The starting design is a 71-residue minibinder that rests two helices and a strand against flavanone 7-O-glucoside 2''-O-beta-L-rhamnosyltransferase from Solanales, possibly represented here by a single domain. All structures, and all gains, losses and ties in binding, are computed rather than measured.

Target sequence: MDTQVTECGNTSMKVLMFPWLAYGHISPFLNVAKKLADKGFLIYLCSTPINLKSIVKKIPEKYFVSIQLVEYHLPESPELPPHYHTTNGLPPHLNHTLQKALKLSKPNFSKILKNLKPDVVVYDILQQWAEGVANEQNIPAVKLLTSGAAVFSYFFNLVKKPEIEFPFPAYLS

Starting design: MSKQEEVVERLVKALEEIFKDDPGLILEVSIGGTKYVLALFRKNKPMRRFVFESKEEKAELLKEVIKELSQ

Here is the predicted structure of the unmutated complex.
């Protein structure tokens, strides 16, 4: 028989985190998610089912409420069965295909945002399109660069080729 | 200050505390698709914040960021 006034006034800030489908990107994003959860944020960690399956055992029980795993489903494709919805063990010639499939599922990301209504989206460098989807729904978007190697590669490519987009091969792995 | 700006500010403050020992970390922030903030986190130094509104401004600010990371 508790009063409802105090609970209504203390809603946690909701952060949707959307790393690239490589474990080297997901692991640092999960590390940040844990630290944000410790600070009272509610985290939606969004990735493909196979990636979420690989990380669920790395989430201590204390985070089961504060870190919610959100499945991101790619379009069905004979080239990319569900066990290929990750860079882990993916034949290298399919890396570009995986990036393309993720981008083509943009409407599914829009639906996730409409359902969850996060206060902010935190996205990875390889999903630049997520910024536009979030902004269309008046959700601020934050690009997070969490790996020293990834940050260095990003700046190195910008200095060498300032007029082109970030090259994929070495960073995608 | 808008609600979106307040949300971003709260998140950036939390990230600053999380990454105080993690040099070279870069954040790009978009609010309403038109305003961008780049936040640079360096070990044992205050966060540096850069605001830009165009790709050209971003390119110039990135040169400053690279210079700072080289120190």
């Amino acid at each position: 028989m508790d009063t409802q006034v105090t609970e209504c006034g203390n809603t946690s800030m909701k952060v949707l985190m959307f790393p690239w489908l490589a474990y080297g990107h997901i692991s640092p994003f999960l590390n940040v998610a844990k630290k944000l959860a410790d600070k009272g944020f509610l985290i939606y960690l969004c990735s493909t089912p196979i990636n979420l399956k690989s990380i669920v055992k790395k989430i201590p029980e204390k985070y089961f409420v504060s870190i919610q795993l959100v499945e991101y489903h790619l379009p069905e494709s004979p080239e990319l069965p569900p066990h290929y919805h990750t860079t882990n063990g993916l034949p290298p010639h399919l890396n570009h295909t995986l990036q393309k499939a993720l981008k083509l599922s943009k409407p599914n990301f829009s639906k996730i945002l409409k359902n969850l209504k996060p206060d902010v989206v935190v996205y990875d460098i390889l999903q630049q399109w997520a910024e536009g989807v979030a902004n269309e729904q008046n959700i601020p978007a934050v690009k997070l660069l969490t790996s020293g190697a990834a940050v260095f590669s990003y700046f190195f490519n910008l200095v060498k080729k300032p007029e082109i987009e970030f090259p994929f091969p070495a960073y995608l792995s | 200050m808008s609600k979106q700006e307040e949300v971003v500010e709260r998140l950036v403050k939390a990230l600053e505390e999380i990454f105080k020992d993690d040099p070279g970390l870069i954040l790009e922030v978009s609010i309403g698709g038109t305003k961008y903030v780049l936040a640079l986190f360096r070990k044992n130094k205050p966060m540096r914040r850069f605001v830009f509104e165009s790709k050209e401004e971003k390119a110039e600010l990135l040169k400053e960021v690279i210079k700072e990371l080289s120190q």

The binder's first helix covers a largely nonpolar target patch that includes Leu36, Phe41, Val120 and Pro140. Its first strand forms backbone hydrogen bonds with target Ala141, Lys143 and Leu145, and its second helix lies against the target helix bearing Phe155. This design is the first baseline, meaning the best design so far, on which each round builds.

## Round 1: E17K/I66M

Carrying E17K/I66M, the binder forms a predicted interaction that matches the baseline's. In the first helix, lysine gives up the salt bridge to target Lys39. In the second, methionine trades target Val159 for Phe152 and Phe155. These effects may offset each other, and neither substitution is kept.

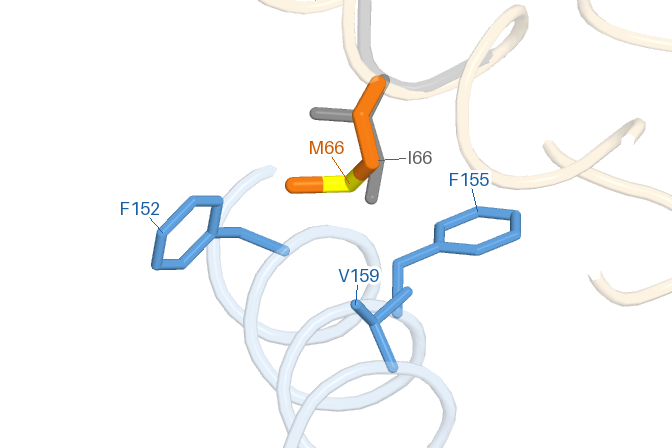
I66M is shown with the old side chain in gray, the new one in orange, and target Phe152, Phe155 and Val159 in blue. Here and below, any dashes link polar atoms that lie close in one sampled model; the text follows the consensus of the predictions, so the two can differ.

## Round 2: V7I

Predicted binding after V7I is tentatively unchanged. Isoleucine adds a carbon in the first helix but meets the same target residues as valine: Met13, Asp119 and Val120. Valine stays.

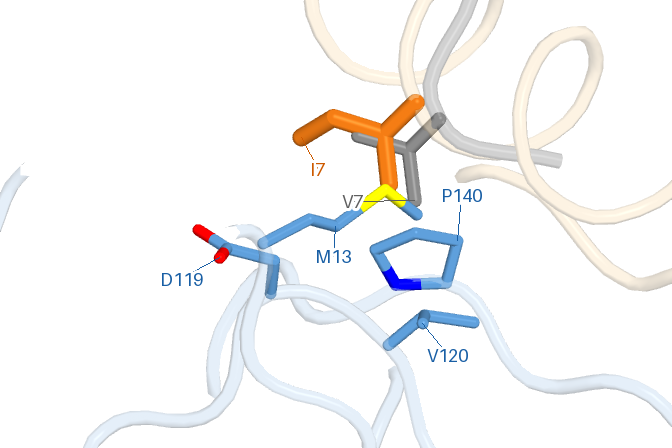
V7I is shown with target Met13, Asp119, Val120 and Pro140.

## Round 3: L69I

Per the model, L69I probably leaves recognition of the target intact. This second-helix side chain moves from target Phe155 to Phe152, apparently an even exchange of aromatic partners. The baseline stands.

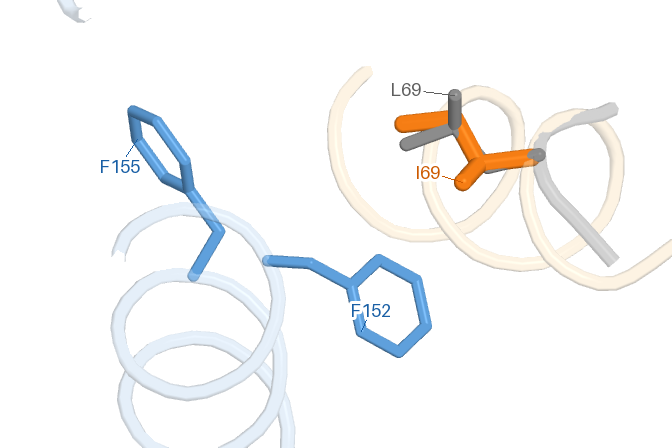
L69I is shown with target Phe152 and Phe155.

## Round 4: I26V/Y36W

In modelled binding, I26V/Y36W presumably puts the binder on par with the baseline. Binder Val26 preserves the first strand's hydrogen bond to target Leu145 and its packing against Leu145 and Phe155, while adding Val151. On the second strand, tryptophan hydrogen-bonds to target Glu131 as tyrosine does, and also leans against it. Neither substitution is retained.

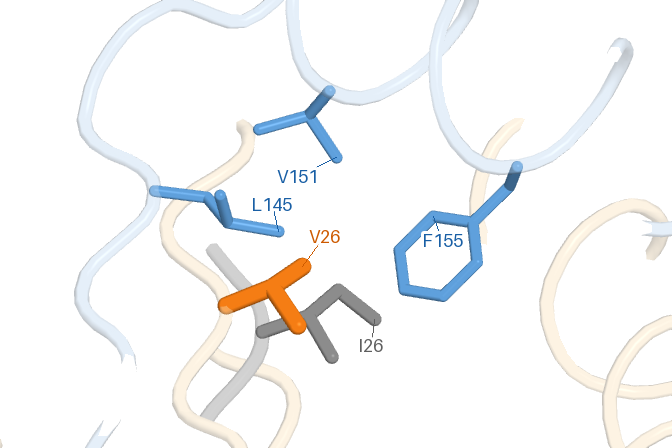
I26V is shown with target Leu145, Val151 and Phe155.

## Round 5: Q4D/L62I

Computed binding after Q4D/L62I moves neither up nor down. The shorter aspartate in the first helix still touches target Pro140 but loses the hydrogen bond to the Asn138 backbone, suggesting that this bond is dispensable. In the second helix, isoleucine holds target Phe155 and swaps Leu158 for Val159. The pair is set aside.

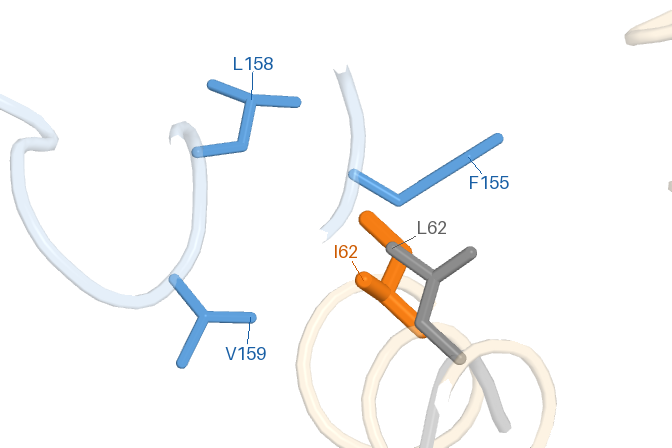
L62I is shown with target Phe155, Leu158 and Val159.

## Round 6: A59L

With A59L, the predicted interaction is about as strong as the baseline's. Alanine at this second-helix site has no consistent partner, whereas the longer leucine reaches target Pro162. Binder Glu17 meanwhile stops packing against target Lys39. The substitution is not kept.

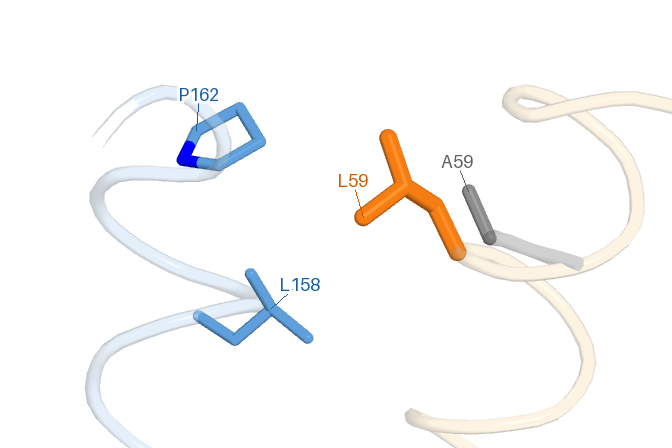
A59L is shown with target Leu158 and Pro162.

## Round 7: G33S/L62Y

Modelled binding after G33S/L62Y appears unchanged. The binder's loop glycine only grazes target Asn135, and serine finds no lasting contact. Tyrosine meets the same target residues as leucine, Phe155 and Leu158, so its ring seems to add little. The baseline is retained.

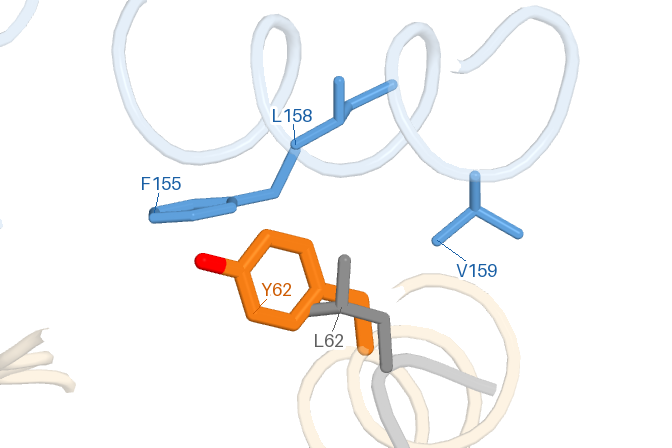
L62Y is shown with target Phe155, Leu158 and Val159.

## Round 8: E17R/L69V

According to the model, E17R/L69V probably preserves recognition. Positively charged arginine forfeits the salt bridge to target Lys39, and the shorter valine no longer reaches target Phe155. Neither contact appears essential, but the substitutions are not carried forward.

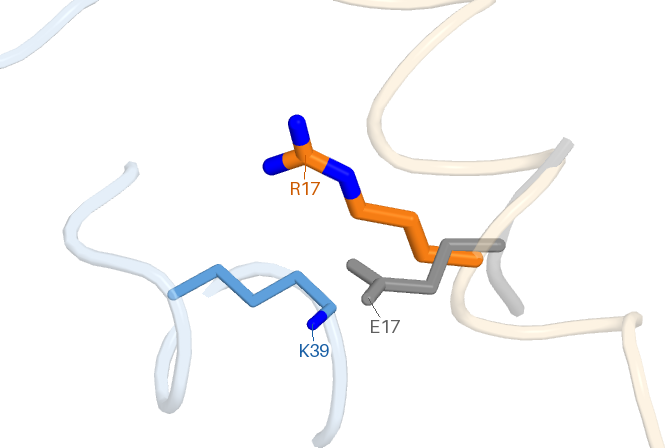
E17R is shown with target Lys39.

## Round 9: K13M/I26V

K13M/I26V presumably makes the binder superior to the baseline in predicted binding. Binder position 13, in the first helix, has no stable target contact before or after. Binder Val26 keeps its backbone bond and packing partners and adds target Val151 and Tyr154. Elsewhere, binder Phe19 reaches target Thr146, binder Lys35 forms a salt bridge with target Glu131, and binder Lys58 no longer sits near the like-charged target Lys143.

Because I26V gives no gain alongside Y36W and K13M is not tested alone, neither can take sole credit. Both enter the new baseline.

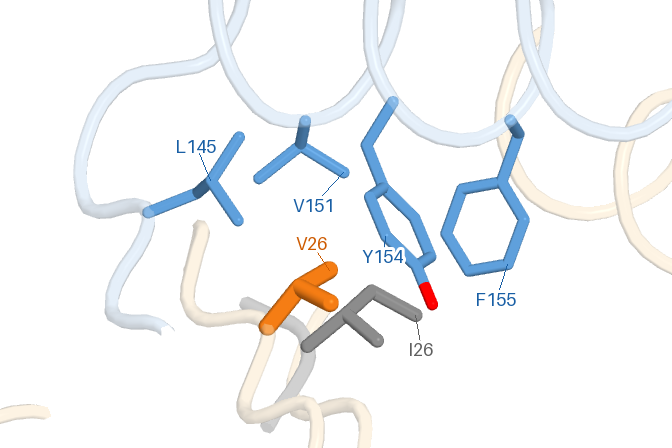
I26V is shown with target Leu145, Val151, Tyr154 and Phe155.

## Round 10: V7I

Computed binding after V7I moves downward from the new baseline. The side chain again meets target Met13, Asp119 and Val120, but binder Val26 and Glu28 lose contacts with target Tyr154, and binder Phe19 leaves target Thr146. Since V7I is neutral in round 2, the cost of its extra bulk seems to depend on the surrounding design. Valine stays.

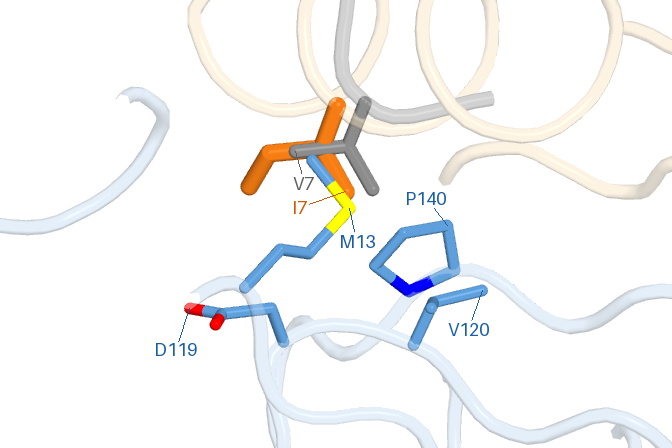
V7I is shown beside target Met13, Asp119, Val120 and Pro140.

## Round 11: L27V

Carrying L27V, the binder is predicted to interact more weakly than the baseline. This first-strand position still touches target Val142 and Leu144, but valine may fill the nonpolar space less completely. Binder Leu15 also loses contact with target Leu36. Leucine is retained.

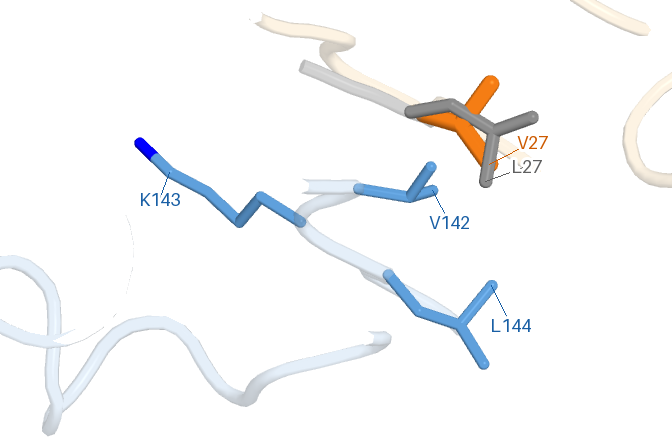
L27V is shown with target Val142, Lys143 and Leu144.

## Round 12: E28F

Predicted binding after E28F is tentatively reduced. Glutamate on the first strand forms a salt bridge with target Lys143 and a hydrogen bond with Tyr154, and lies against both. Phenylalanine, which can supply neither polar interaction, keeps only the backbone bond to Lys143. These losses plausibly explain the decline, and the substitution is dropped.

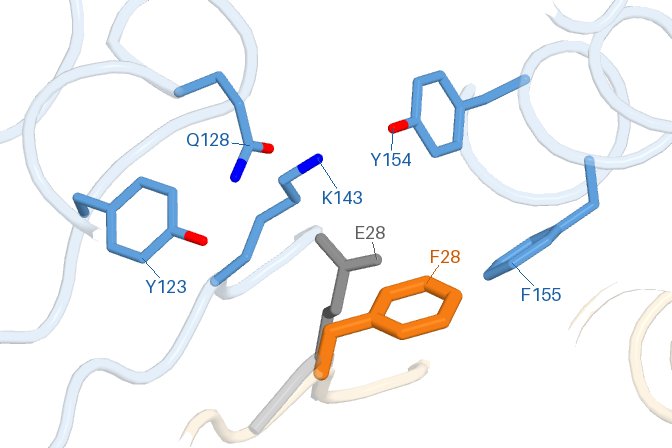
E28F is shown with target residues including Lys143 and Tyr154.

## Round 13: V51P

Per the model, V51P probably enhances recognition of the target. Neither residue at this third-strand position makes a persistent target contact. Proline restricts the backbone and might act through the binder's fold, but the contacts do not explain the gain. Indeed, binder Val26 and Glu28 lose contacts with target Tyr154, so that loss alone is unlikely to account for the earlier declines. V51P joins the baseline.

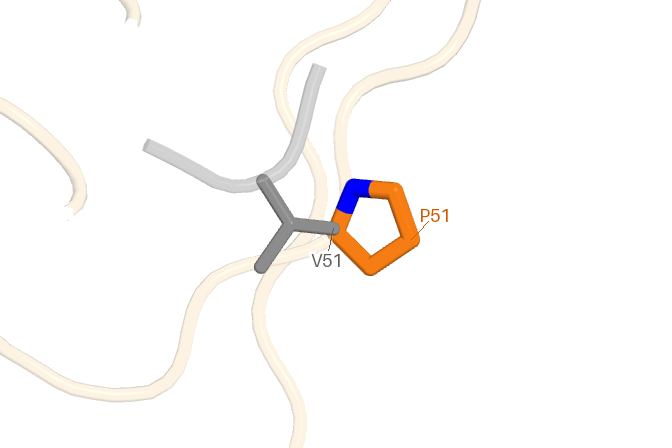
V51P is shown with no target residue close enough to draw.

## Round 14: E28R/S70F

In modelled binding, E28R/S70F presumably leaves the binder far inferior to the baseline. Arginine keeps the backbone bond and gains a salt bridge to target Glu131, but loses the one to Lys143. In the second helix, serine touches target Phe152, whereas the bulkier phenylalanine finds no stable partner. The binder also shifts on the target. Either substitution could be responsible, and both are discarded.

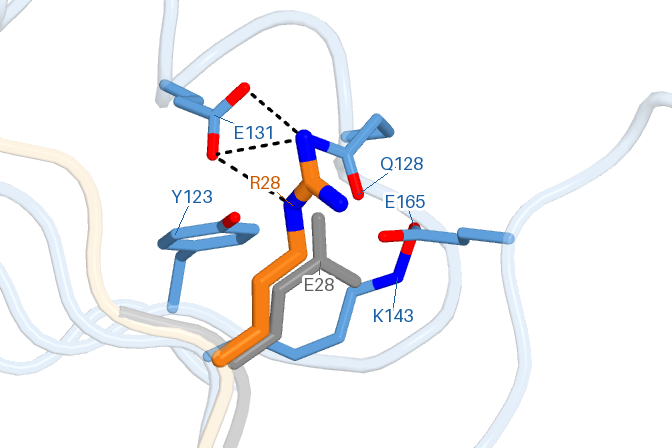
E28R is shown with target residues including Glu131 and Lys143.

## Round 15: V7I/L69I

Computed binding after V7I/L69I moves downward relative to the baseline. Binder Ile7 keeps valine's partners, while position 69 loses a marginal contact with target Val151. The decline resembles that with V7I alone in round 10, although the contacts offer no clear cause. Neither substitution is adopted.

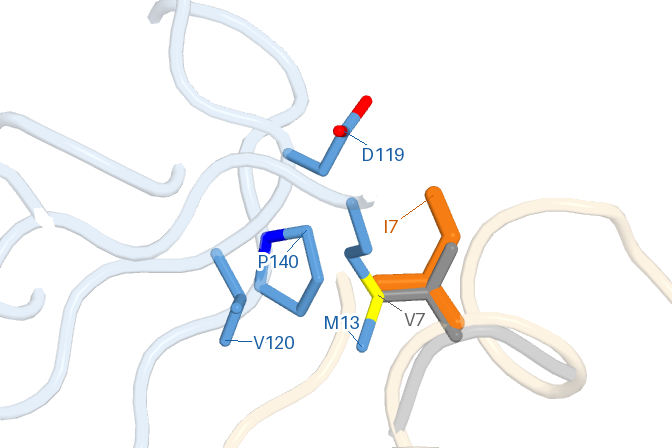
V7I is shown near target Met13, Asp119, Val120 and Pro140.

## Final design and target preferences

The best design is that of round 13, carrying K13M/I26V/V51P. Its predicted binding is far better than the starting design's, and its interface is modelled with confidence.

Final design: MSKQEEVVERLVMALEEIFKDDPGLVLEVSIGGTKYVLALFRKNKPMRRFPFESKEEKAELLKEVIKELSQ

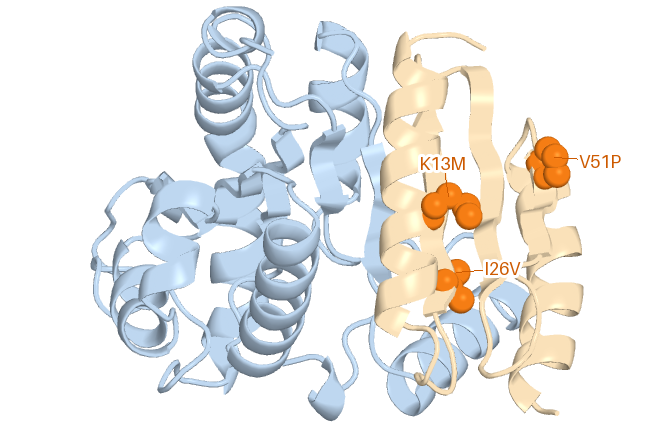
The final complex is shown with the target in pale blue, the binder in pale orange and the side chains of K13M/I26V/V51P as orange spheres.

The predictions favor a binder strand that pairs through the backbones of positions 26, 28 and 30 with target Leu145, Lys143 and Ala141. Along it, the best design has a branched nonpolar residue at 26, leucine at 27, glutamate at 28 to complement target Lys143, and serine at 30 to hydrogen-bond with target Glu131 and Asn135. Beside the strand, binder Val7, Val8, Leu11, Ala14, Ile18 and Phe19 supply a nonpolar helical face, while binder Ile66 and Ser70 meet the aromatic patch around target Phe152.

Binder positions 4, 17, 59 and 62 tolerate the substitutions tried without predicted benefit, so an added contact is no guarantee of a gain. Both improvements include a substitution away from the interface, which favors keeping binder Met13 together with Val26, as well as Pro51. The predictions disfavor shortening binder Leu27 to valine, enlarging Val7 to isoleucine in the improved designs, replacing Glu28 with phenylalanine and, most strongly, combining E28R with S70F.